A minibinder against a DjlA N-terminal domain-containing protein

The surface covered by the binder was formed by several helices and a connecting loop. A tryptophan, a tyrosine and nearby aliphatic side chains gave it a hydrophobic middle, bordered by arginines on one side and glutamates on another. It belonged to the co-chaperone DjlA N-terminal domain-containing protein of Sandaracinus amylolyticus, and the binder was a helical minibinder of 93 residues. All structures and outcomes described here came from computation, and none was measured by experiment.

Target sequence: MDFTQLNPQERLALAALVRTMLRLDRSYSSEESERLHAIAEELGDPEAFWEAIERAAQSVTNERELEAVTRGVTRPESRELMLDVLESVAAAEVESSAELKMLADLRALWNMPAPA

Starting binder sequence: SEEEERILRFLVSEAIELLRMLLESSSEEERKEIEELIERLESGGVSMRYIAEVFREIKDRSKNNPDIRRRLYEVRAVFYIFGMDEEELERAQ

Computed backbone of the complex, before any changes:
């Protein structure tokens, strides 16, 4: 499954989650930039990925709105794609306890097991 | 803060690179305007608000240049992730 197979609500949720994770430590390294570029290319439509982040910044502005768009992601394959992307972003920097908690909370919300 | 200053320097550097790419395809009249933007950015002391205006100028001038537009969207995403918080975004609208 790739980014072009996500529906508009799922694209917004992914962008909002990626943005939220990156803002947890408020830093932007060359490793993070390279990882985001690779993710954008793997999702098949880099320009759409960047546009979705801008849209998320404008329309998902608080924790309640983030939870709402996240709960709207119901397809298991979409959930797996988004967790893979978020784990990739977290791996591009020193994982913080906040990033690990975010991933754990998301898995709990989606009723998914912790990774092996 | 040190992180805000680092993000601003990154955005300024990227804006200058995008403007230099625009120079390669600009008319003689447009070149003078673009060079003035580059000089202002290079002189320092610019704000996040000014950077947002420069990105708007680049967007308006690059409608038919997909390479510039693609890179601009990435740089704007970084701006929206790290460069403005919710309060600043509300004031900018």
């Amino acid at each position: 499954m790739d980014f072009t197979q996500l529906n508009p609500q799922e694209r917004l949720a992914l962008a909002a989650l990626v943005r939220t994770m990156l803002r947890l430590d408020r830093s932007y390294s060359s490793e993070e930039s390279e990882r985001l570029h690779a993710i954008a290319e793997e999702l098949g439509d880099p320009e759409a990925f960047w546009e979705a982040i801008e849209r998320a910044a404008q329309s998902v502005t608080n924790e309640r709105e983030l939870e709402a768009v996240t709960r709207g992601v119901t397809r298991p394959e979409s959930r797996e794609l988004m967790l893979d992307v978020l784990e990739s972003v977290a791996a591009a920097e020193v994982e913080s306890s906040a990033e690990l908690k975010m991933l754990a909370d998301l898995r709990a919300l989606w009723n998914m097991p912790a990774p092996a | 803060s040190e992180e805000e200053e680092r993000i601003l320097r990154f955005l300024v550097s990227e804006a200058i690179e995008l403007l230099r790419m625009l120079l390669e395809s600009s008319s003689e009249e447009e070149r003078k305007e673009i060079e003035e933007l580059i000089e202002r950015l290079e002189s320092g002391g610019v704000s996040m608000r000014y950077i947002a205006e420069v990105f708007r100028e680049i967007k308006d001038r690059s409608k038919n240049n997909p390479d510039i537009r693609r890179r601009l969207y990435e740089v704007r995403a970084v701006f929206y992730i790290f460069g403005m918080d919710e309060e600043e975004l509300e004031r900018a609208q």

In the starting model, the binder's fourth helix supplied most of the interface. Its Y73, E74 and A77 lay against target W50, while V78, I81 and F82 covered the region around target L22 and Y28. Binder R76 formed a salt bridge with target E54, and F10 reached target Y28 from the first helix. Each trial edited the incumbent, the best design up to that point.

The first trial made the edit Y80F in the fourth helix, and the net result was no real change in predicted binding. Binder Y80 had rested against target E54 and A57, with a hydrogen bond from its backbone to target R19. Phenylalanine, which lacks only the hydroxyl, kept these interactions. The hydroxyl appeared to matter little in this setting, and the starting design remained the incumbent.

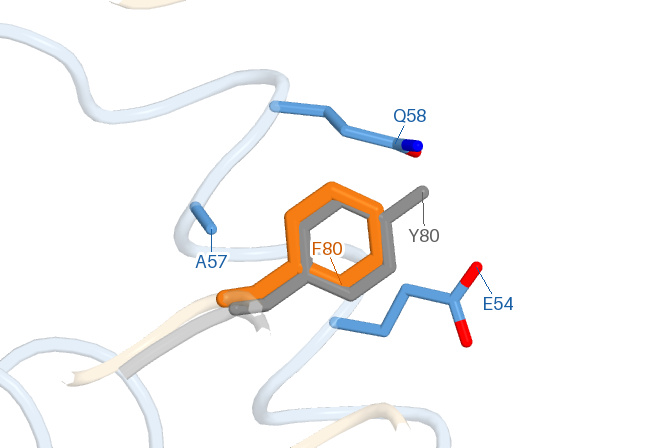
Y80F beside target E54, A57 and Q58, with the old side chain in gray, the new one in orange and the target's residues in blue. Throughout, dashed lines are the polar contacts of just the one model drawn; the text follows the consensus of the predictions, so the two can differ.

When E74I was introduced into the same helix, predicted binding declined. Binder E74 had hydrogen-bonded to target H37 and lain against both H37 and W50. With isoleucine, the complex could not be modelled reliably. A branched hydrocarbon cannot form that hydrogen bond, which may explain the loss, and the glutamate stayed.

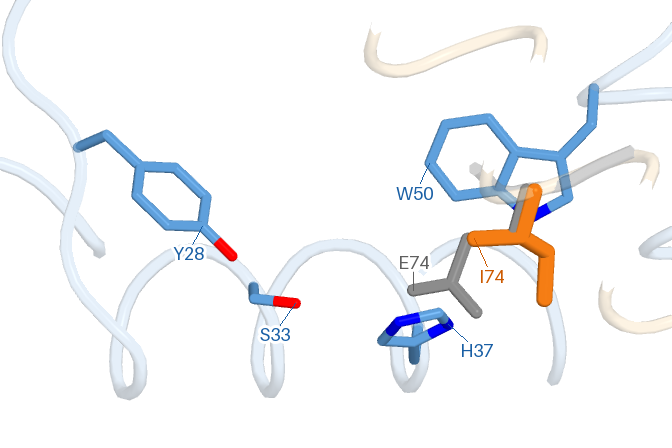
E74I with target Y28, S33, H37 and W50.

The next edit, F82S, was judged a probable loss in affinity. At the end of the fourth helix, binder F82 had spread its ring across target L22 and the loop residues R26, S27 and Y28. The serine variant had no dependable placement on the target. So small and polar a side chain would presumably leave this broad patch uncovered, and the edit was discarded.

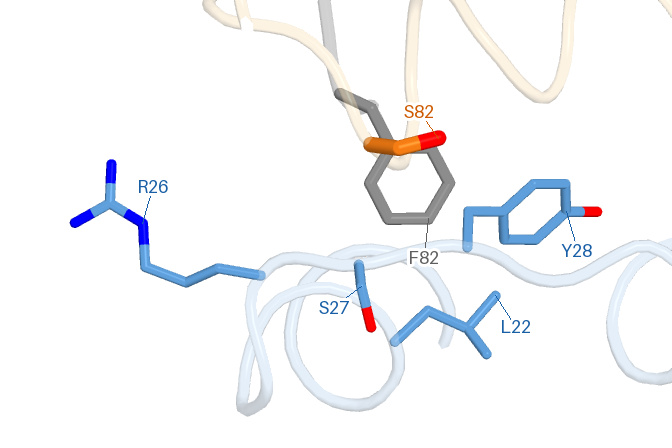
F82S with target L22, R26, S27 and Y28.

For A77V, the verdict was poorer predicted binding. The methyl group of binder A77 sat against target W50 and I53, in the middle of the interface. Valine adds hydrophobic surface, but it also branches close to the backbone, and the variant's binding mode was uncertain. There may have been too little room between the helices for it. Alanine was retained.

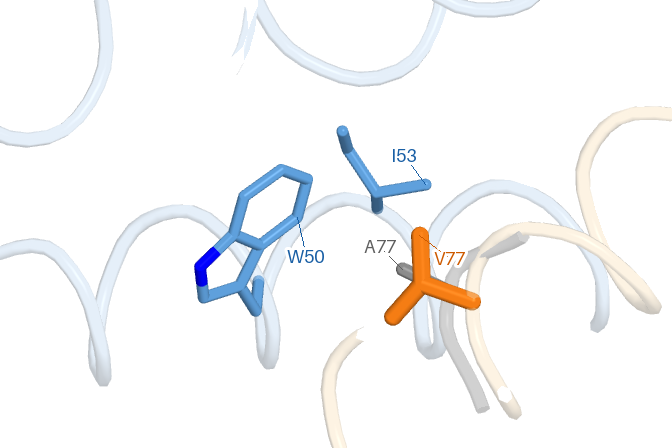
A77V facing target W50 and I53.

With M84Y, in the loop after the fourth helix, predicted binding improved. The binder's methionine had only grazed target R19 and R23, whereas tyrosine lay against target R23 and R26 and hydrogen-bonded to R26. A flat ring with a polar tip suits arginine, whose side chain offers both a surface for stacking and hydrogen-bond donors, and this plausibly contributed. Elsewhere, binder I81 gained contact with target R19, while binder Y73 lost its hold on target E51 and binder F82 drew away from target S27. The M84Y design became the incumbent.

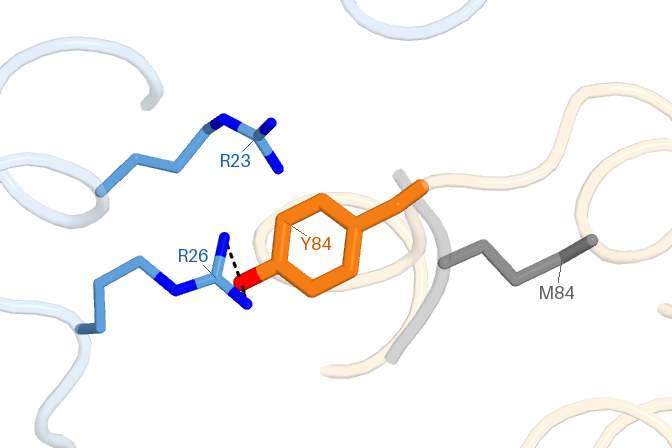
M84Y beside target R23 and R26.

The edit S27K, in a loop of the binder, was read as a likely loss in affinity. The binder's S27 had made no persistent contact with the target, and the lysine variant gave no trustworthy model of the complex. The contacts did not explain this result, although an effect on the binder's own loop was possible. The edit was dropped.

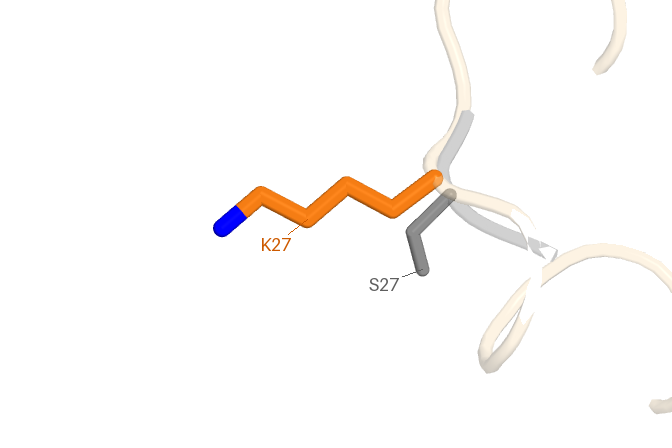
S27K with the variant laid onto the earlier design's pose and no target residue near enough to be drawn.

Y80F was then tried on the incumbent carrying M84Y, and the outcome was weaker predicted binding. As before, phenylalanine kept the backbone hydrogen bond to target R19 and the packing against target E54 and A57. Binder F82 even gained a backbone hydrogen bond to target R26, and binder D85 a salt bridge with target R23, so the contacts did not account for the decline. An edit that had been neutral in one background was unfavorable in another, and Y80 stayed.

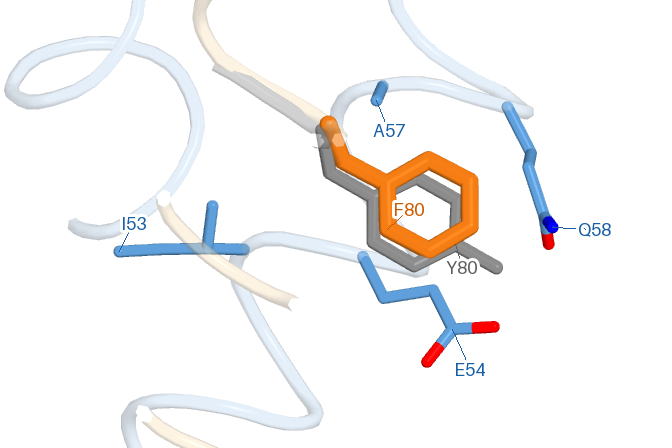
Y80F near target I53, E54, A57 and Q58.

When I7Q was placed in the first helix, predicted binding fell sharply. Binder I7 had only brushed target R26, S27 and Y28, yet with glutamine no reliable arrangement of the two proteins emerged. Such light contact hardly explained so large an effect. The isoleucine may have helped hold the binder's own helices together, a task for which a polar amide is poorly suited, and it was kept.

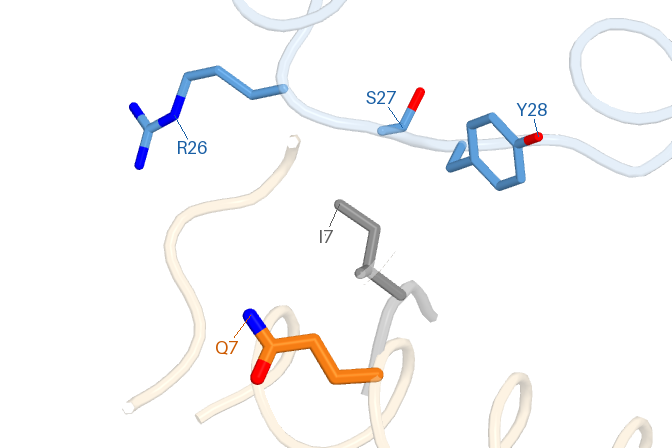
I7Q near target R26, S27 and Y28.

The assessment of I81L was a large probable loss in affinity. Binder I81, in the fourth helix, had nestled among target R19, L22 and I53, with its backbone hydrogen-bonded to target R23. The leucine variant could not be placed with confidence. Because the two residues have the same size and similar hydrophobicity, the result suggested that this hollow was sensitive to where the side chain branched. The incumbent stood.

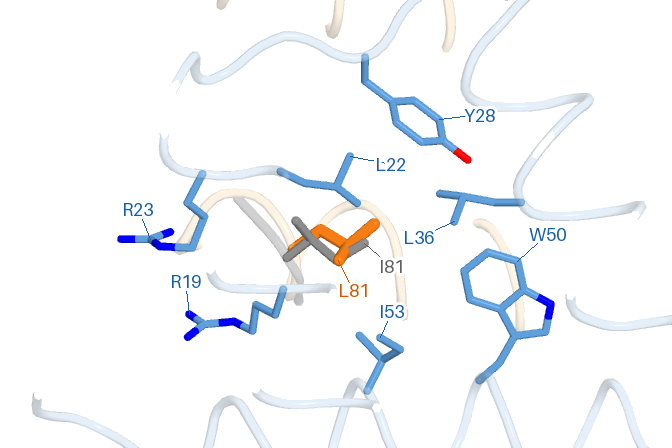
I81L among target R19, L22, R23, Y28, L36, W50 and I53.

The result for A77L was much poorer predicted binding. In the incumbent, binder A77 rested on target W50, and leucine left the complex without a well-defined geometry. Taken with the valine variant, this suggested a space too shallow for a larger hydrocarbon, however well its chemistry matched the tryptophan. The edit was not carried forward.

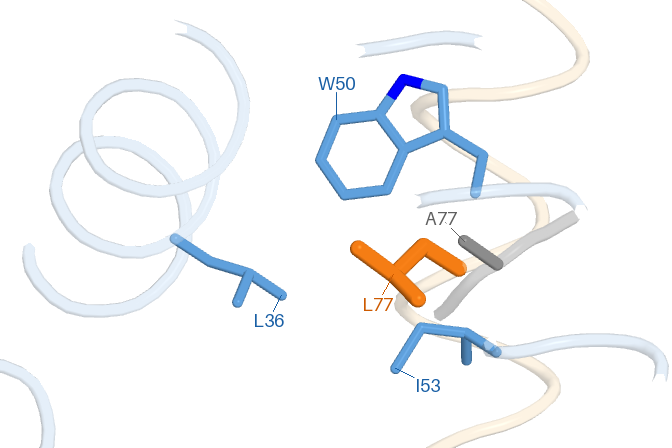
A77L facing target L36, W50 and I53.

On introducing R70I into the fourth helix, predicted binding rose greatly. Binder R70 had made no lasting contact with the target, but isoleucine settled against target P46, E47 and W50. A compact nonpolar side chain can cover proline and tryptophan rings with less loss of freedom than a long, hydrated arginine, so the edit probably extended the hydrophobic center of the interface. In addition, binder R69 formed a salt bridge with target E47 and binder Y73 returned to target E51, although the backbone of binder Y80 lost its hydrogen bond to target R19. The design carrying M84Y and R70I became the incumbent.

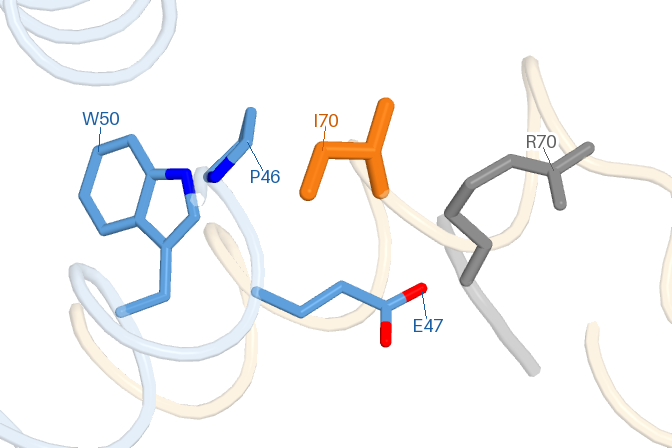
R70I beside target P46, E47 and W50.

E14Q, in the first helix, was judged to make probably no real difference to affinity. Neither the binder's glutamate nor the glutamine that replaced it engaged the target consistently. The charge at this position seemed unimportant to recognition, and the incumbent was unchanged.

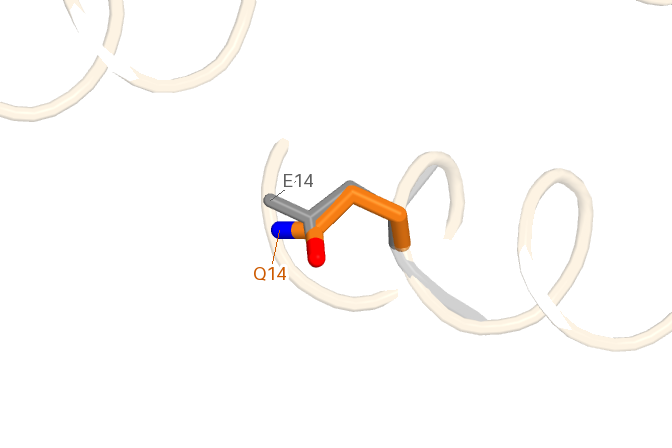
E14Q, with no target residue close enough to be drawn.

For V78L, the conclusion was far weaker predicted binding. Binder V78 had fitted against the ring of target Y28 from the fourth helix, and the leucine variant yielded no convincing complex. Leucine is only one carbon larger, but that may have been enough to crowd the tyrosine, which binder F10 and F82 also touched. Valine remained.

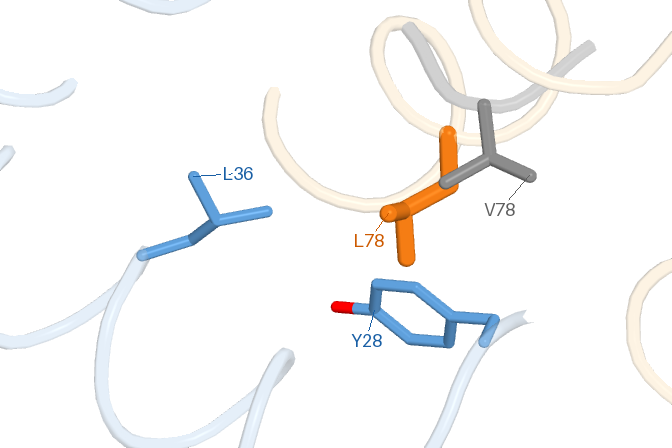
V78L with target Y28 and L36.

When E74Q was made, predicted binding dropped steeply. In this incumbent, binder E74 hydrogen-bonded to target Y28, S33 and H37 while lying against Y28, H37 and W50. With glutamine, the binder's position on the target was uncertain. The amide preserves the shape of glutamate but removes its charge and exchanges an acceptor oxygen for a donor group. The target's hydroxyls and imidazole therefore seemed to favor a carboxylate, and the edit was rejected.

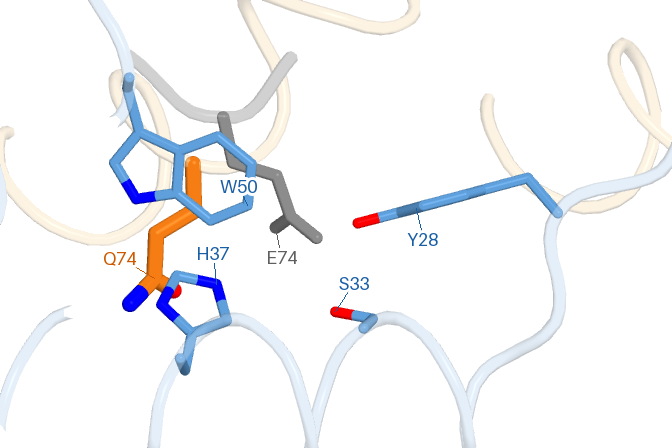
E74Q with target Y28, S33, H37 and W50, the variant laid onto the earlier design's pose.

E74H, at the same position, was read as a probable loss in affinity. Histidine kept hydrogen bonds to target Y28 and H37 and still touched target W50, but it met target S33 without bonding to it. Binder I70 lost contact with target W50, while binder Y80 regained its backbone bond to target R19. The imidazole seemed only a partial substitute for the carboxylate, consistent with the isoleucine and glutamine results, and E74 was retained.

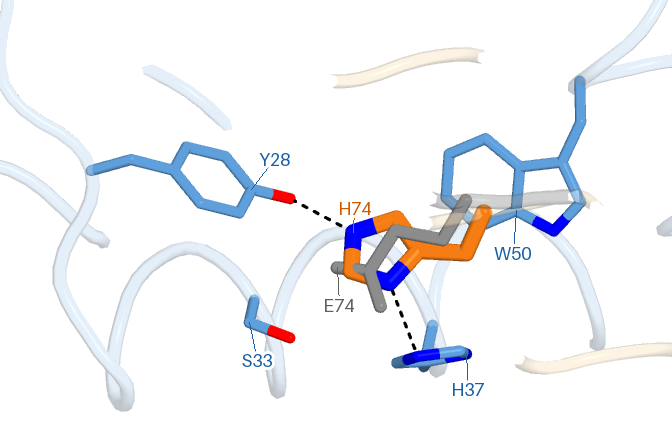
E74H with target Y28, S33, H37 and W50.

The outcome for V78I was much poorer predicted binding. Isoleucine touched target Y28 as valine had, but the binder shifted on the target. In its first helix, E3 lost contact with target R26, R6 lost a hydrogen bond to the backbone of that arginine, and F10 left target S33. The return of the backbone bond from binder Y80 to target R19 did not compensate. As with leucine, an extra carbon appeared to be more than the site could hold, and the edit was set aside.

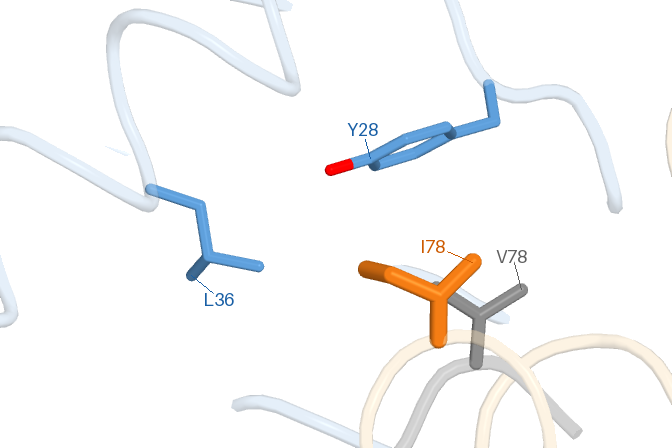
V78I with target Y28 and L36.

With A77S, predicted binding declined severely. Binder A77 had touched target W50 and I53. Serine stayed against W50 and hydrogen-bonded to its backbone, but no longer met I53, and binder I70 also lost contact with W50. The new bond probably did not repay the cost of burying a hydroxyl among hydrophobic groups. Together with the valine and leucine results, this pointed to a position that needed to be both small and nonpolar, and alanine stayed.

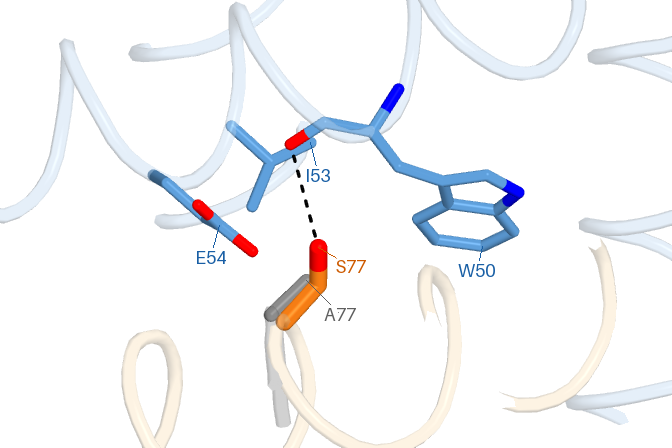
A77S facing target W50, I53 and E54.

The best design overall carried M84Y and R70I. Its predicted binding was far better than that of the starting design, and its interface was modelled with confidence. Binder Y84 was not among the steady contacts in that model, so its earlier interactions with the target's arginines may not have persisted.

Final binder sequence: SEEEERILRFLVSEAIELLRMLLESSSEEERKEIEELIERLESGGVSMRYIAEVFREIKDRSKNNPDIRIRLYEVRAVFYIFGYDEEELERAQ

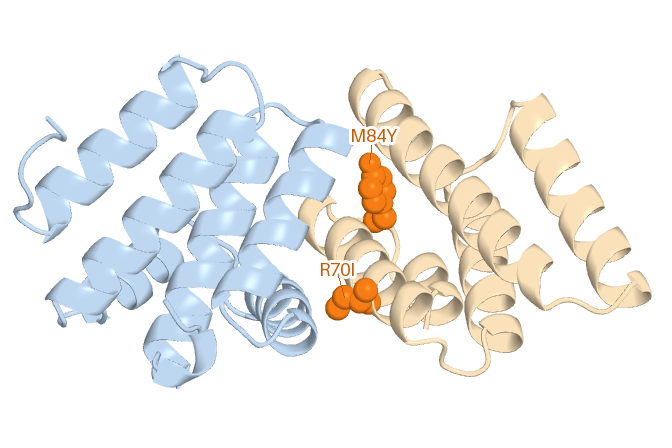
The whole final complex, with the target in pale blue, the binder in pale orange and the side chains changed by M84Y and R70I as orange spheres.

The predictions favored a binder whose fourth helix matched the hydrophobic middle of this surface closely. They called for isoleucine at binder position 70 against target P46 and W50, alanine at 77 against target W50 and I53, valine at 78 against target Y28, isoleucine at 81 beside target L22, and a broad ring at 82 over the target's loop. Binder position 74 did best with a carboxylate directed at target Y28, S33 and H37. At the margins, tyrosine was preferred at binder positions 84 and, once that was present, 80. Binder E3, R69 and R76 paired with target R26, E47 and E54, respectively, though these salt bridges were never edited.

The changes the predictions disfavored were added bulk at binder positions 77 and 78, altered branching at 81, small polar side chains at 77 and 82, and loss of the carboxylate at 74. Binder I7 and S27 were also best left alone despite little or no contact with the target. The predicted gains came at the rim, where a side chain that had scarcely engaged the target was replaced by one able to lie against it.